A histidine in a surface loop marks the binding site on the phosphocarrier protein HPr, here from an unclassified Chloroflexota bacterium. Beside it, helices present a patch of nonpolar side chains bordered by arginines.

The target sequence is: MPSIELVVQNPTGLHARPAMLFARAAGACAARVTIENLDREGPPVDAKSLILVLSKGVERGHRIRLTAEGPDADEALRSLRELVESGIGEGAEGAKGA

The starting design, a 63-residue minibinder, is: SEEAERELAEALRQAYREFRKNGKASYSEFRRRLKEILRKFGYPPEEAAEIADFLLEQLLARQ

Modelled complex:
């Protein structure tokens, strides 16, 4: 099963609104997608569920692992990587002056 | 904070469990409960409404 590791760089992390946007994007994918917070204990959870994503307590600077299974797994991971790296509607802290 | 996010997730999950157990509760009442929980955790009313609507969509779609 393909997986990627990312650092969340937007100011509020996966707080309620960024978490909602993330879960919505994951829900648009046919693949099953799980999210794990590598900087906190706990198992991977369904990335399509806002409640479960919130339960991981992902904050700015945390490392996450996204794992996908299904016919569009690689595309799902690419799309979610692009979303996270864009800052999930908040902009990435590490971005140079734009 | 981390603790607040976990507490929020548990409160939302419990509200859904109560909604499913109570066959007489309307979707409008459930939405109001979700908003109340979000407001108690510090979200502005407009943001709480937006998030509550998304949660309602997710939880009903799982049926």
């Amino acid at each position: 099963m393909p997986s990627i590791e990312l650092v969340v760089q937007n100011p509020t992390g996966l707080h309620a609104r960024p978490a909602m946007l993330f879960a919505r994007a994951a829900g648009a994918c046919a693949a099953r997608v799980t999210i794990e917070n590598l900087d906190r204990e706990g198992p991977p959870v369904d990335a399509k569920s806002l409640i479960l994503v919130l339960s991981k307590g992902v904050e700015r600077g945390h490392r996450i692992r996204l794992t996908a299974e299904g016919p569009d797994a690689d595309e799902a991971l690419r799309s979610l990587r692009e979303l996270v790296e864009s800052g999930i509607g908040e902009g990435a802290e590490g971005a140079k002056g734009a | 904070s981390e603790e607040a996010e976990r507490e929020l997730a548990e409160a939302l999950r419990q509200a859904y469990r109560e909604f499913r157990k109570n066959g007489k509760a309307s979707y409008s009442e459930f939405r109001r409960r979700l908003k109340e929980i979000l407001r108690k955790f510090g979200y502005p009313p407009e943001e709480a409404a937006e998030i509550a609507d998304f949660l309602l969509e997710q939880l009903l779609a799982r049926q």

All structures and outcomes described here are computed predictions, with no measurements behind them.

The binder meets the site with its first and third helices, while its loop residue Y43 reaches the histidine, target H15. Both chains have an isoleucine at position 51, so the two need telling apart. Each trial modifies the current lead, initially the starting design.

## Trial 1: Position 54

The substitution is F to I at position 54, in binder helix 3, where the ring rests against target M20, A23, R24 and L50. Judged against the current lead, it is predicted to confer greatly diminished binding and is dropped. No reliable bound arrangement emerges. A shorter, branched side chain probably cannot span the surface that the ring covers.

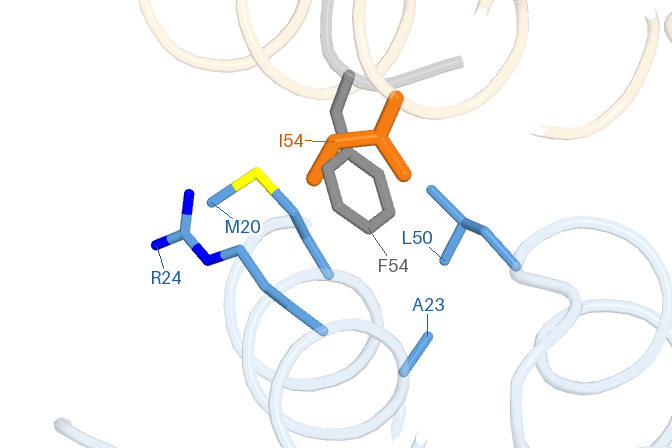
F to I at binder position 54 beside target M20, A23, R24 and L50, with the old side chain gray, the new one orange and the target's residues blue. Here and below, any dashes link polar atoms that lie close in one sampled model; the description keeps to bonds found in a majority of the models.

## Trial 2: Positions 2, 6, 54 and 55

This trial combines E to W at position 2, R to Y at 6, F to I at 54 and L to Y at 55. Binder E2 forms a salt bridge with target R40 and a backbone hydrogen bond with E59. Binder R6 grazes target S55, F54 covers the patch just described, and L55 contacts target L50 and I51.

The variant is predicted to be a much worse binder and is discarded. It cannot be placed with confidence. Replacing F54 may be explanation enough, leaving the other effects unknown.

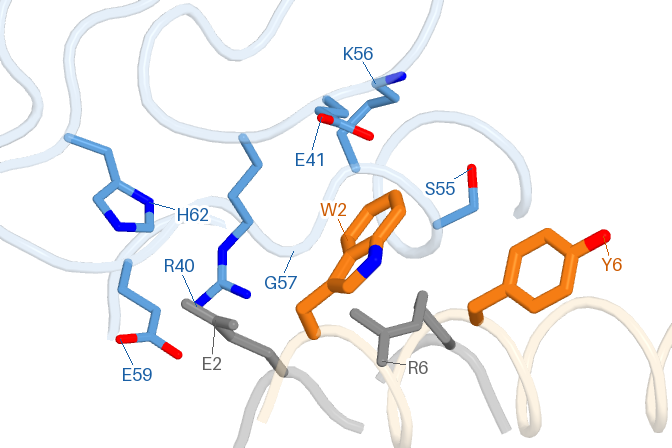
E to W at binder position 2 and R to Y at 6, near target R40, S55 and E59.

## Trial 3: Positions 2, 43, 55 and 59

The substitutions are E to Q at position 2, Y to I at 43, L to N at 55 and L to M at 59. Binder E2 pairs with target R40, and Y43 hydrogen-bonds to target H15 while touching A16. Binder L55 meets target L50 and I51, the latter also brushed by binder L59.

Introducing these changes sharply decreases predicted affinity, and the current lead stands. The binding geometry is unresolved. A polar asparagine may suit the nonpolar patch poorly, but its effect is not isolated.

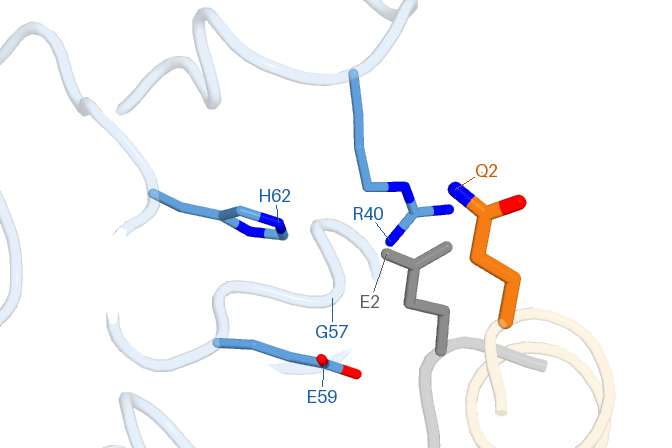
E to Q at binder position 2, with the variant laid onto the earlier design's pose near target R40, G57 and E59.

## Trial 4: Position 8

L to F at position 8 enlarges a helix 1 residue that only skims target L54. Relative to the current lead, it confers diminished predicted binding and is not kept. There is no dependable model of the complex, though one possibility is that the rigid ring lacks room.

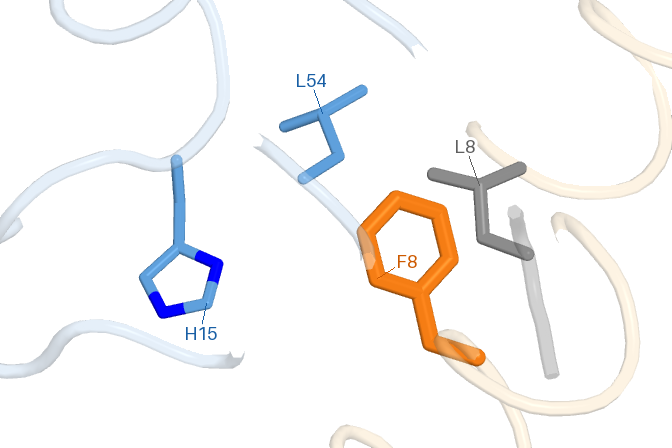
L to F at binder position 8, with target H15 and L54.

## Trial 5: Positions 5, 9, 51 and 54

Here E to D at position 5 accompanies A to S at 9, I to P at 51 and F to Y at 54. Binder E5 touches target H15 and G57, A9 touches target S55, binder I51 touches target A16, and F54 covers the patch around target M20.

The prediction is a much worse binder, which is set aside. Its position on the target is uncertain. Proline could disrupt helix 3, and tyrosine could bury an unpaired hydroxyl, but no single cause can be assigned.

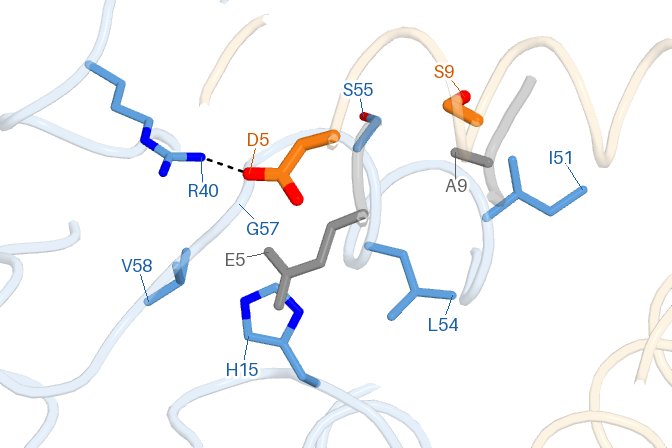
E to D at binder position 5 and A to S at 9, near target H15, L54, S55 and G57.

## Trial 6: Positions 2, 5, 6 and 55

The substitutions are E to I at position 2, E to D at 5, R to W at 6 and L to R at 55. The old residues contact, respectively, target R40 and E59, H15 and G57, S55 faintly, and L50 and I51.

Introducing the set decreases expected affinity, so it is rejected. No trustworthy complex results. Losing a salt bridge and placing a charge against nonpolar residues are both plausible costs.

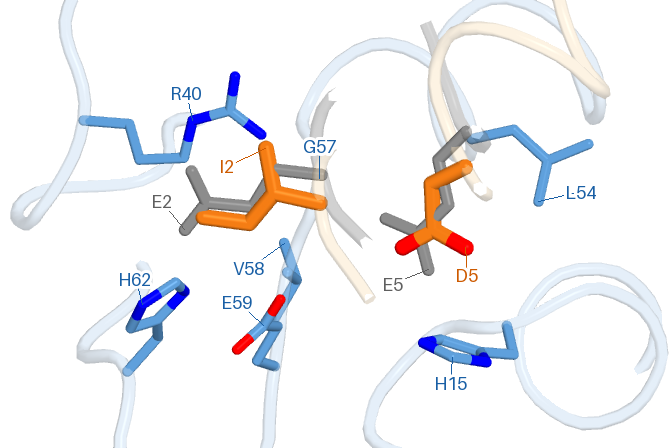
E to D at binder position 5 and E to I at 2, near target H15, R40, G57 and E59.

## Trial 7: Position 5

E to T at position 5 replaces a helix 1 glutamate that lies against target H15 and G57, close to the like-charged target E59. Judged against the current lead, it confers improved predicted binding and is carried forward.

Binder T5 now contacts target L54, and binder E2 gains contact with target G57. Threonine probably helps by removing charge repulsion while offering a methyl group to the leucine.

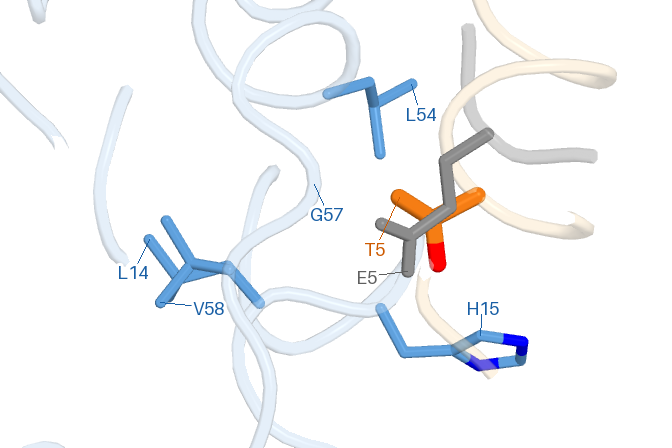
E to T at binder position 5, with target H15, L54 and G57.

## Trial 8: Position 47

E to D at position 47 shortens an acidic side chain in helix 3 that leans on target R17. The change is predicted to be about neutral and is not adopted. Binder D47 forms a salt bridge with that arginine, but water competes for exposed charges, which may explain why the pair adds little.

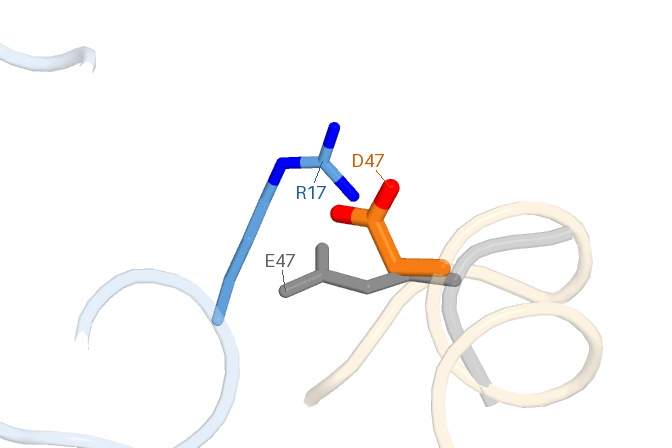
E to D at binder position 47, with target R17.

## Trial 9: Positions 51, 58, 59 and 62

Helix 3 receives I to F at position 51, Q to M at 58, L to F at 59 and R to H at 62. Binder I51 touches target A16, and Q58 hydrogen-bonds to the target backbone at K48 and L50. Binder L59 contacts target I51, and R62 pairs with target D46.

Introducing these substitutions greatly decreases computed affinity, and the current lead stays. The variant finds no convincing placement. Methionine cannot reproduce the glutamine's hydrogen bonds, and a ring at 51 may crowd the interface, although neither is tested alone.

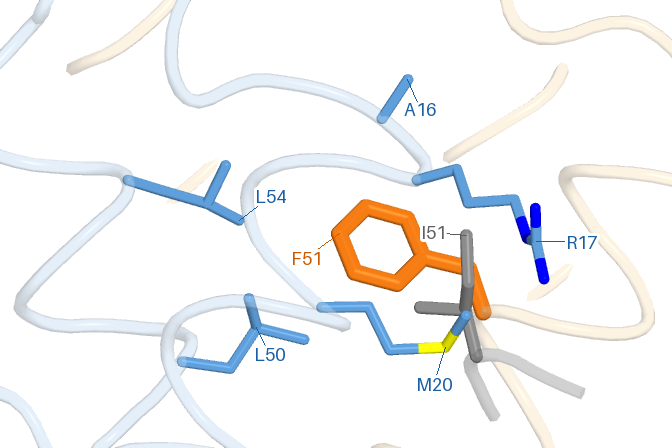
I to F at binder position 51, among target A16, R17, M20, L50 and L54.

## Trial 10: Position 2

E to Y at position 2 replaces the salt-bridge partner of target R40, a glutamate that also touches target G57 and E59. Against the current lead, it confers essentially no change in predicted binding and is not retained.

Tyrosine loses the salt bridge but keeps the packing and the backbone hydrogen bond to target E59. Relief of repulsion from E59 may offset the loss.

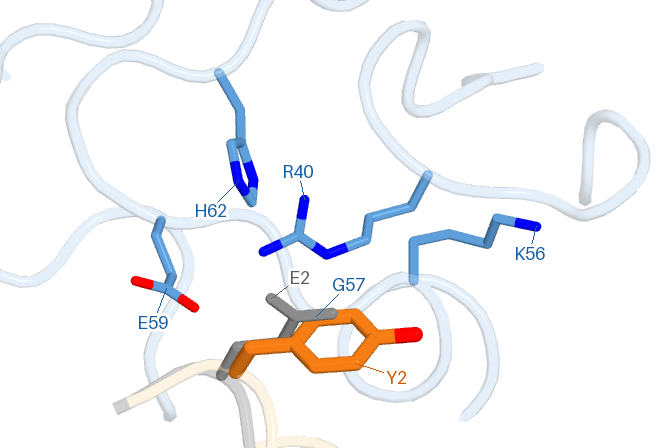
E to Y at binder position 2, with target R40, G57 and E59.

## Trial 11: Position 9

A to V at position 9 enlarges a helix 1 residue facing target L54 and S55. The variant is predicted to be a better binder and becomes the current lead.

Valine keeps the same partners, while binder E2 loses its contacts with target G57 and E59, including the hydrogen bond. The added nonpolar bulk probably fills the space against the target helix more completely.

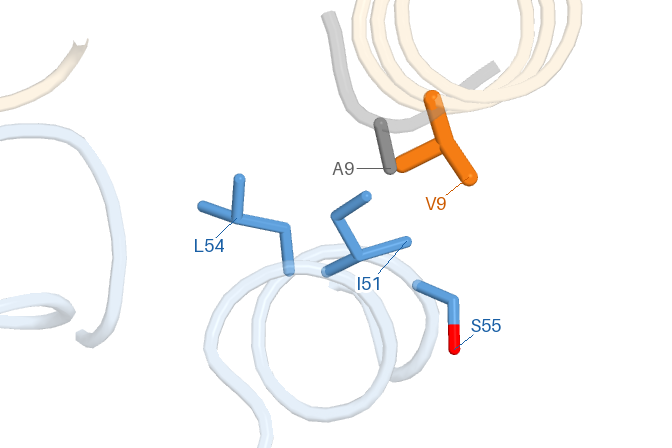
A to V at binder position 9, with target I51, L54 and S55.

## Trial 12: Position 12

L to R at position 12 alters a helix 1 residue now only lightly touching target I51 and L54. Introducing it decreases predicted affinity by a large margin, so leucine stays.

The arginine lies against target I51, and binder T5 and Q58 gain contacts with target L54 and S49, respectively. However, binder V9 loses target L54 and S55. Accommodating a long, charged side chain seems to disturb more valuable packing nearby.

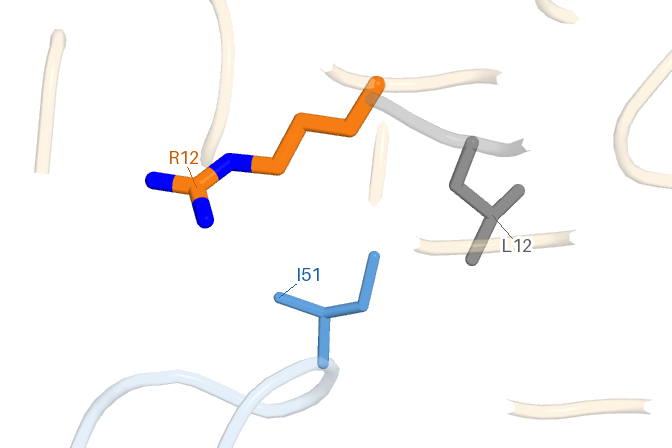
L to R at binder position 12 beside target I51, with the old binder laid onto the new pose.

## Trial 13: Valine at position 43

Y to V at position 43 removes a loop tyrosine that, in the current lead, rests on target A16 and hydrogen-bonds to its backbone. It confers no appreciable change in modelled binding, and the current lead is kept.

Valine scarcely reaches target A16, while binder I51 gains contact with target R17. That gain may compensate for the missing ring and hydrogen bond.

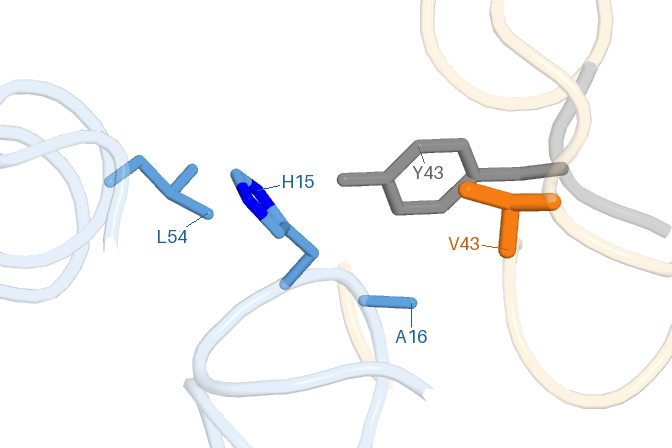
Y to V at binder position 43, with target H15, A16 and L54.

## Trial 14: Phenylalanine at position 43

Y to F at position 43 removes only the hydroxyl from the tyrosine bonded to target A16. The result is predicted to be a worse binder and is dropped.

The ring still contacts target A16, without the hydrogen bond. Valine also lacks that bond and is tolerated, so its loss alone is an insufficient explanation. Perhaps a bulky ring suits this spot only when it can satisfy the neighbouring backbone.

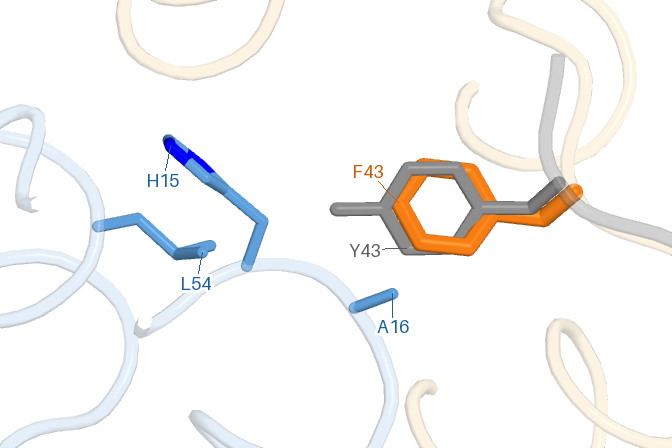
Y to F at binder position 43, with target H15, A16 and L54.

## Trial 15: Position 62

R to Q at position 62 changes a residue near the end of helix 3 that now has no persistent target contact. Introducing it leaves expected affinity about unchanged, and arginine remains. Glutamine finds no lasting partner either, suggesting that this position contributes little.

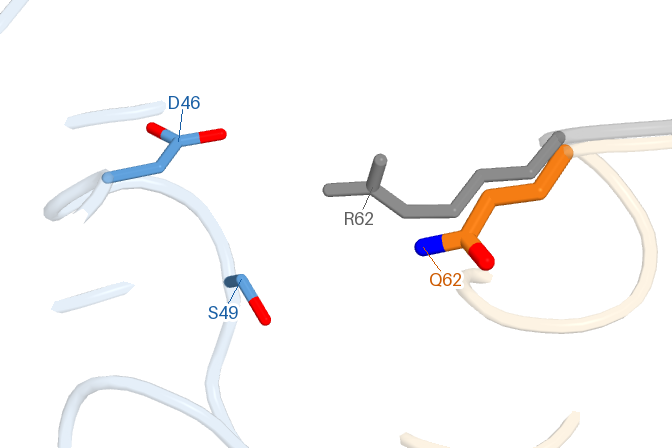
R to Q at binder position 62, with target D46 and S49.

## Trial 16: Positions 2, 13, 27 and 47

This trial joins E to Y at position 2, R to M at 13, Y to D at 27 and E to D at 47. Binder E2 pairs with target R40, R13 lies on target I51, and E47 touches target R17. Binder Y27, in helix 2, has no stable target contact.

Judged against the current lead, the combination confers improved predicted binding, and all four are carried forward. Binder Y2 packs against target R40 and M13 against target I51, while D27 stays uninvolved and D47 only grazes target R17. Binder E50 gains a salt bridge with target R24.

Methionine plausibly suits a nonpolar partner better than arginine does. The substitutions at 2 and 47 are individually neutral on an earlier lead, but the credit here belongs to the group.

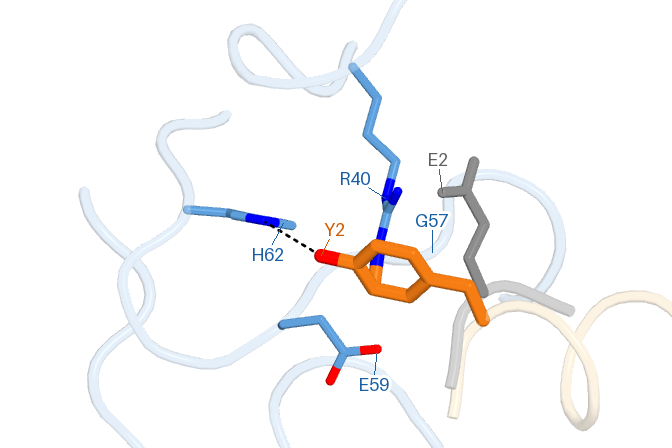
E to Y at binder position 2, with target R40, G57, E59 and H62.

## Trial 17: Positions 38, 43, 51 and 59

The substitutions are L to F at position 38, Y to V at 43, I to V at 51 and L to F at 59. Binder L38, in helix 2, makes no sustained target contact, and Y43 bonds to the backbone of target A16. Binder I51 touches target A16 and M20, and L59 touches target I51.

The prediction is a better binder, which becomes the current lead. Binder F38 reaches target L54, V43 contacts target A16, and V51 meets target A16, R17 and M20. Target I51 gains binder V9 and L12 as partners but loses positions 55 and 59, and binder T5 leaves target H15. Smaller residues at 43 and 51 may make room for the ring at 38, though their contributions cannot be separated.

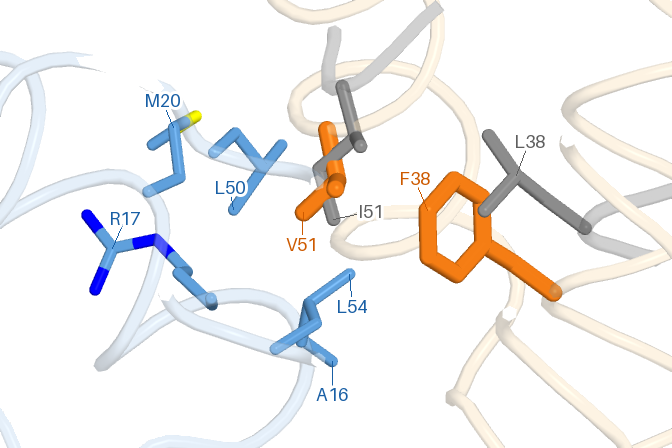
I to V at binder position 51 and L to F at 38, with target A16, R17, M20 and L54.

## Trial 18: Position 16

Y to V at position 16 replaces a helix 1 residue with no consistent target contact. Introducing it decreases predicted affinity, so tyrosine stays.

Valine just brushes target I51, which regains binder L55 and loses binder V9. These shifts do not clearly explain the outcome, and the tyrosine may instead support the binder's own fold.

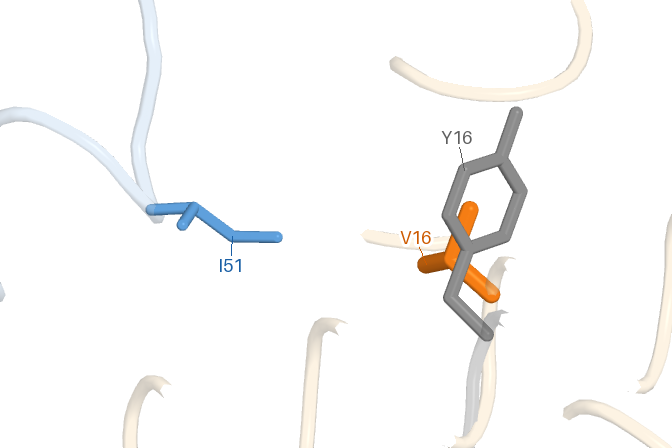
Y to V at binder position 16, with target I51.

## The resulting design

The best design is that of trial 17, with a confidently modelled interface and far better predicted binding than the start. Its substituted residues are Y2, T5, V9, M13, D27, F38, V43, D47, V51 and F59.

Its sequence is: SYEATRELVEALMQAYREFRKNGKASDSEFRRRLKEIFRKFGVPPEDAAEVADFLLEQFLARQ

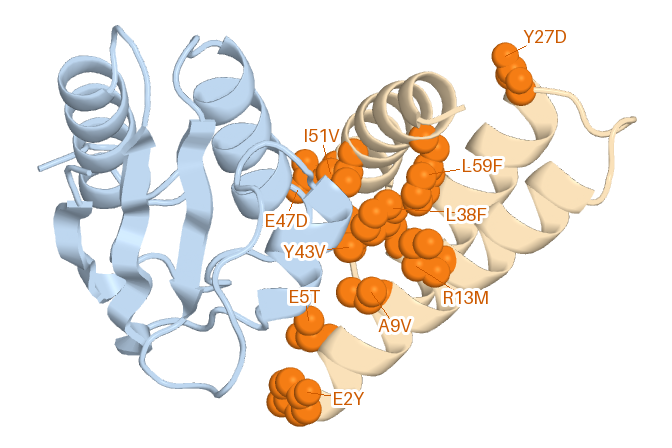
The whole final complex, with the target pale blue, the binder pale orange and side chains that differ from the start as orange spheres.

## What this target wants

The predictions favor a closely fitted nonpolar centre with polar contacts at its edge. In binder helix 3, aromatic F54 covers target M20, A23, R24 and L50, supported by aliphatic residues at 51 and 55. Acidic E50 pairs with target R17 and the Q58 amide bonds to the target backbone, although neither is tested alone.

In binder helix 1, the predictions favor a small uncharged residue at 5, valine at 9 and leucine at 12, facing target I51, L54 and S55. Methionine at 13 is favored as part of a group, as is F38 with valines at 43 and 51. Binder positions 2, 47 and 62 tolerate the single substitutions tried.

The predictions argue against arginine at binder position 12, phenylalanine at 8 or 43, and exchanging the rings at 16 or 54 for smaller branched side chains.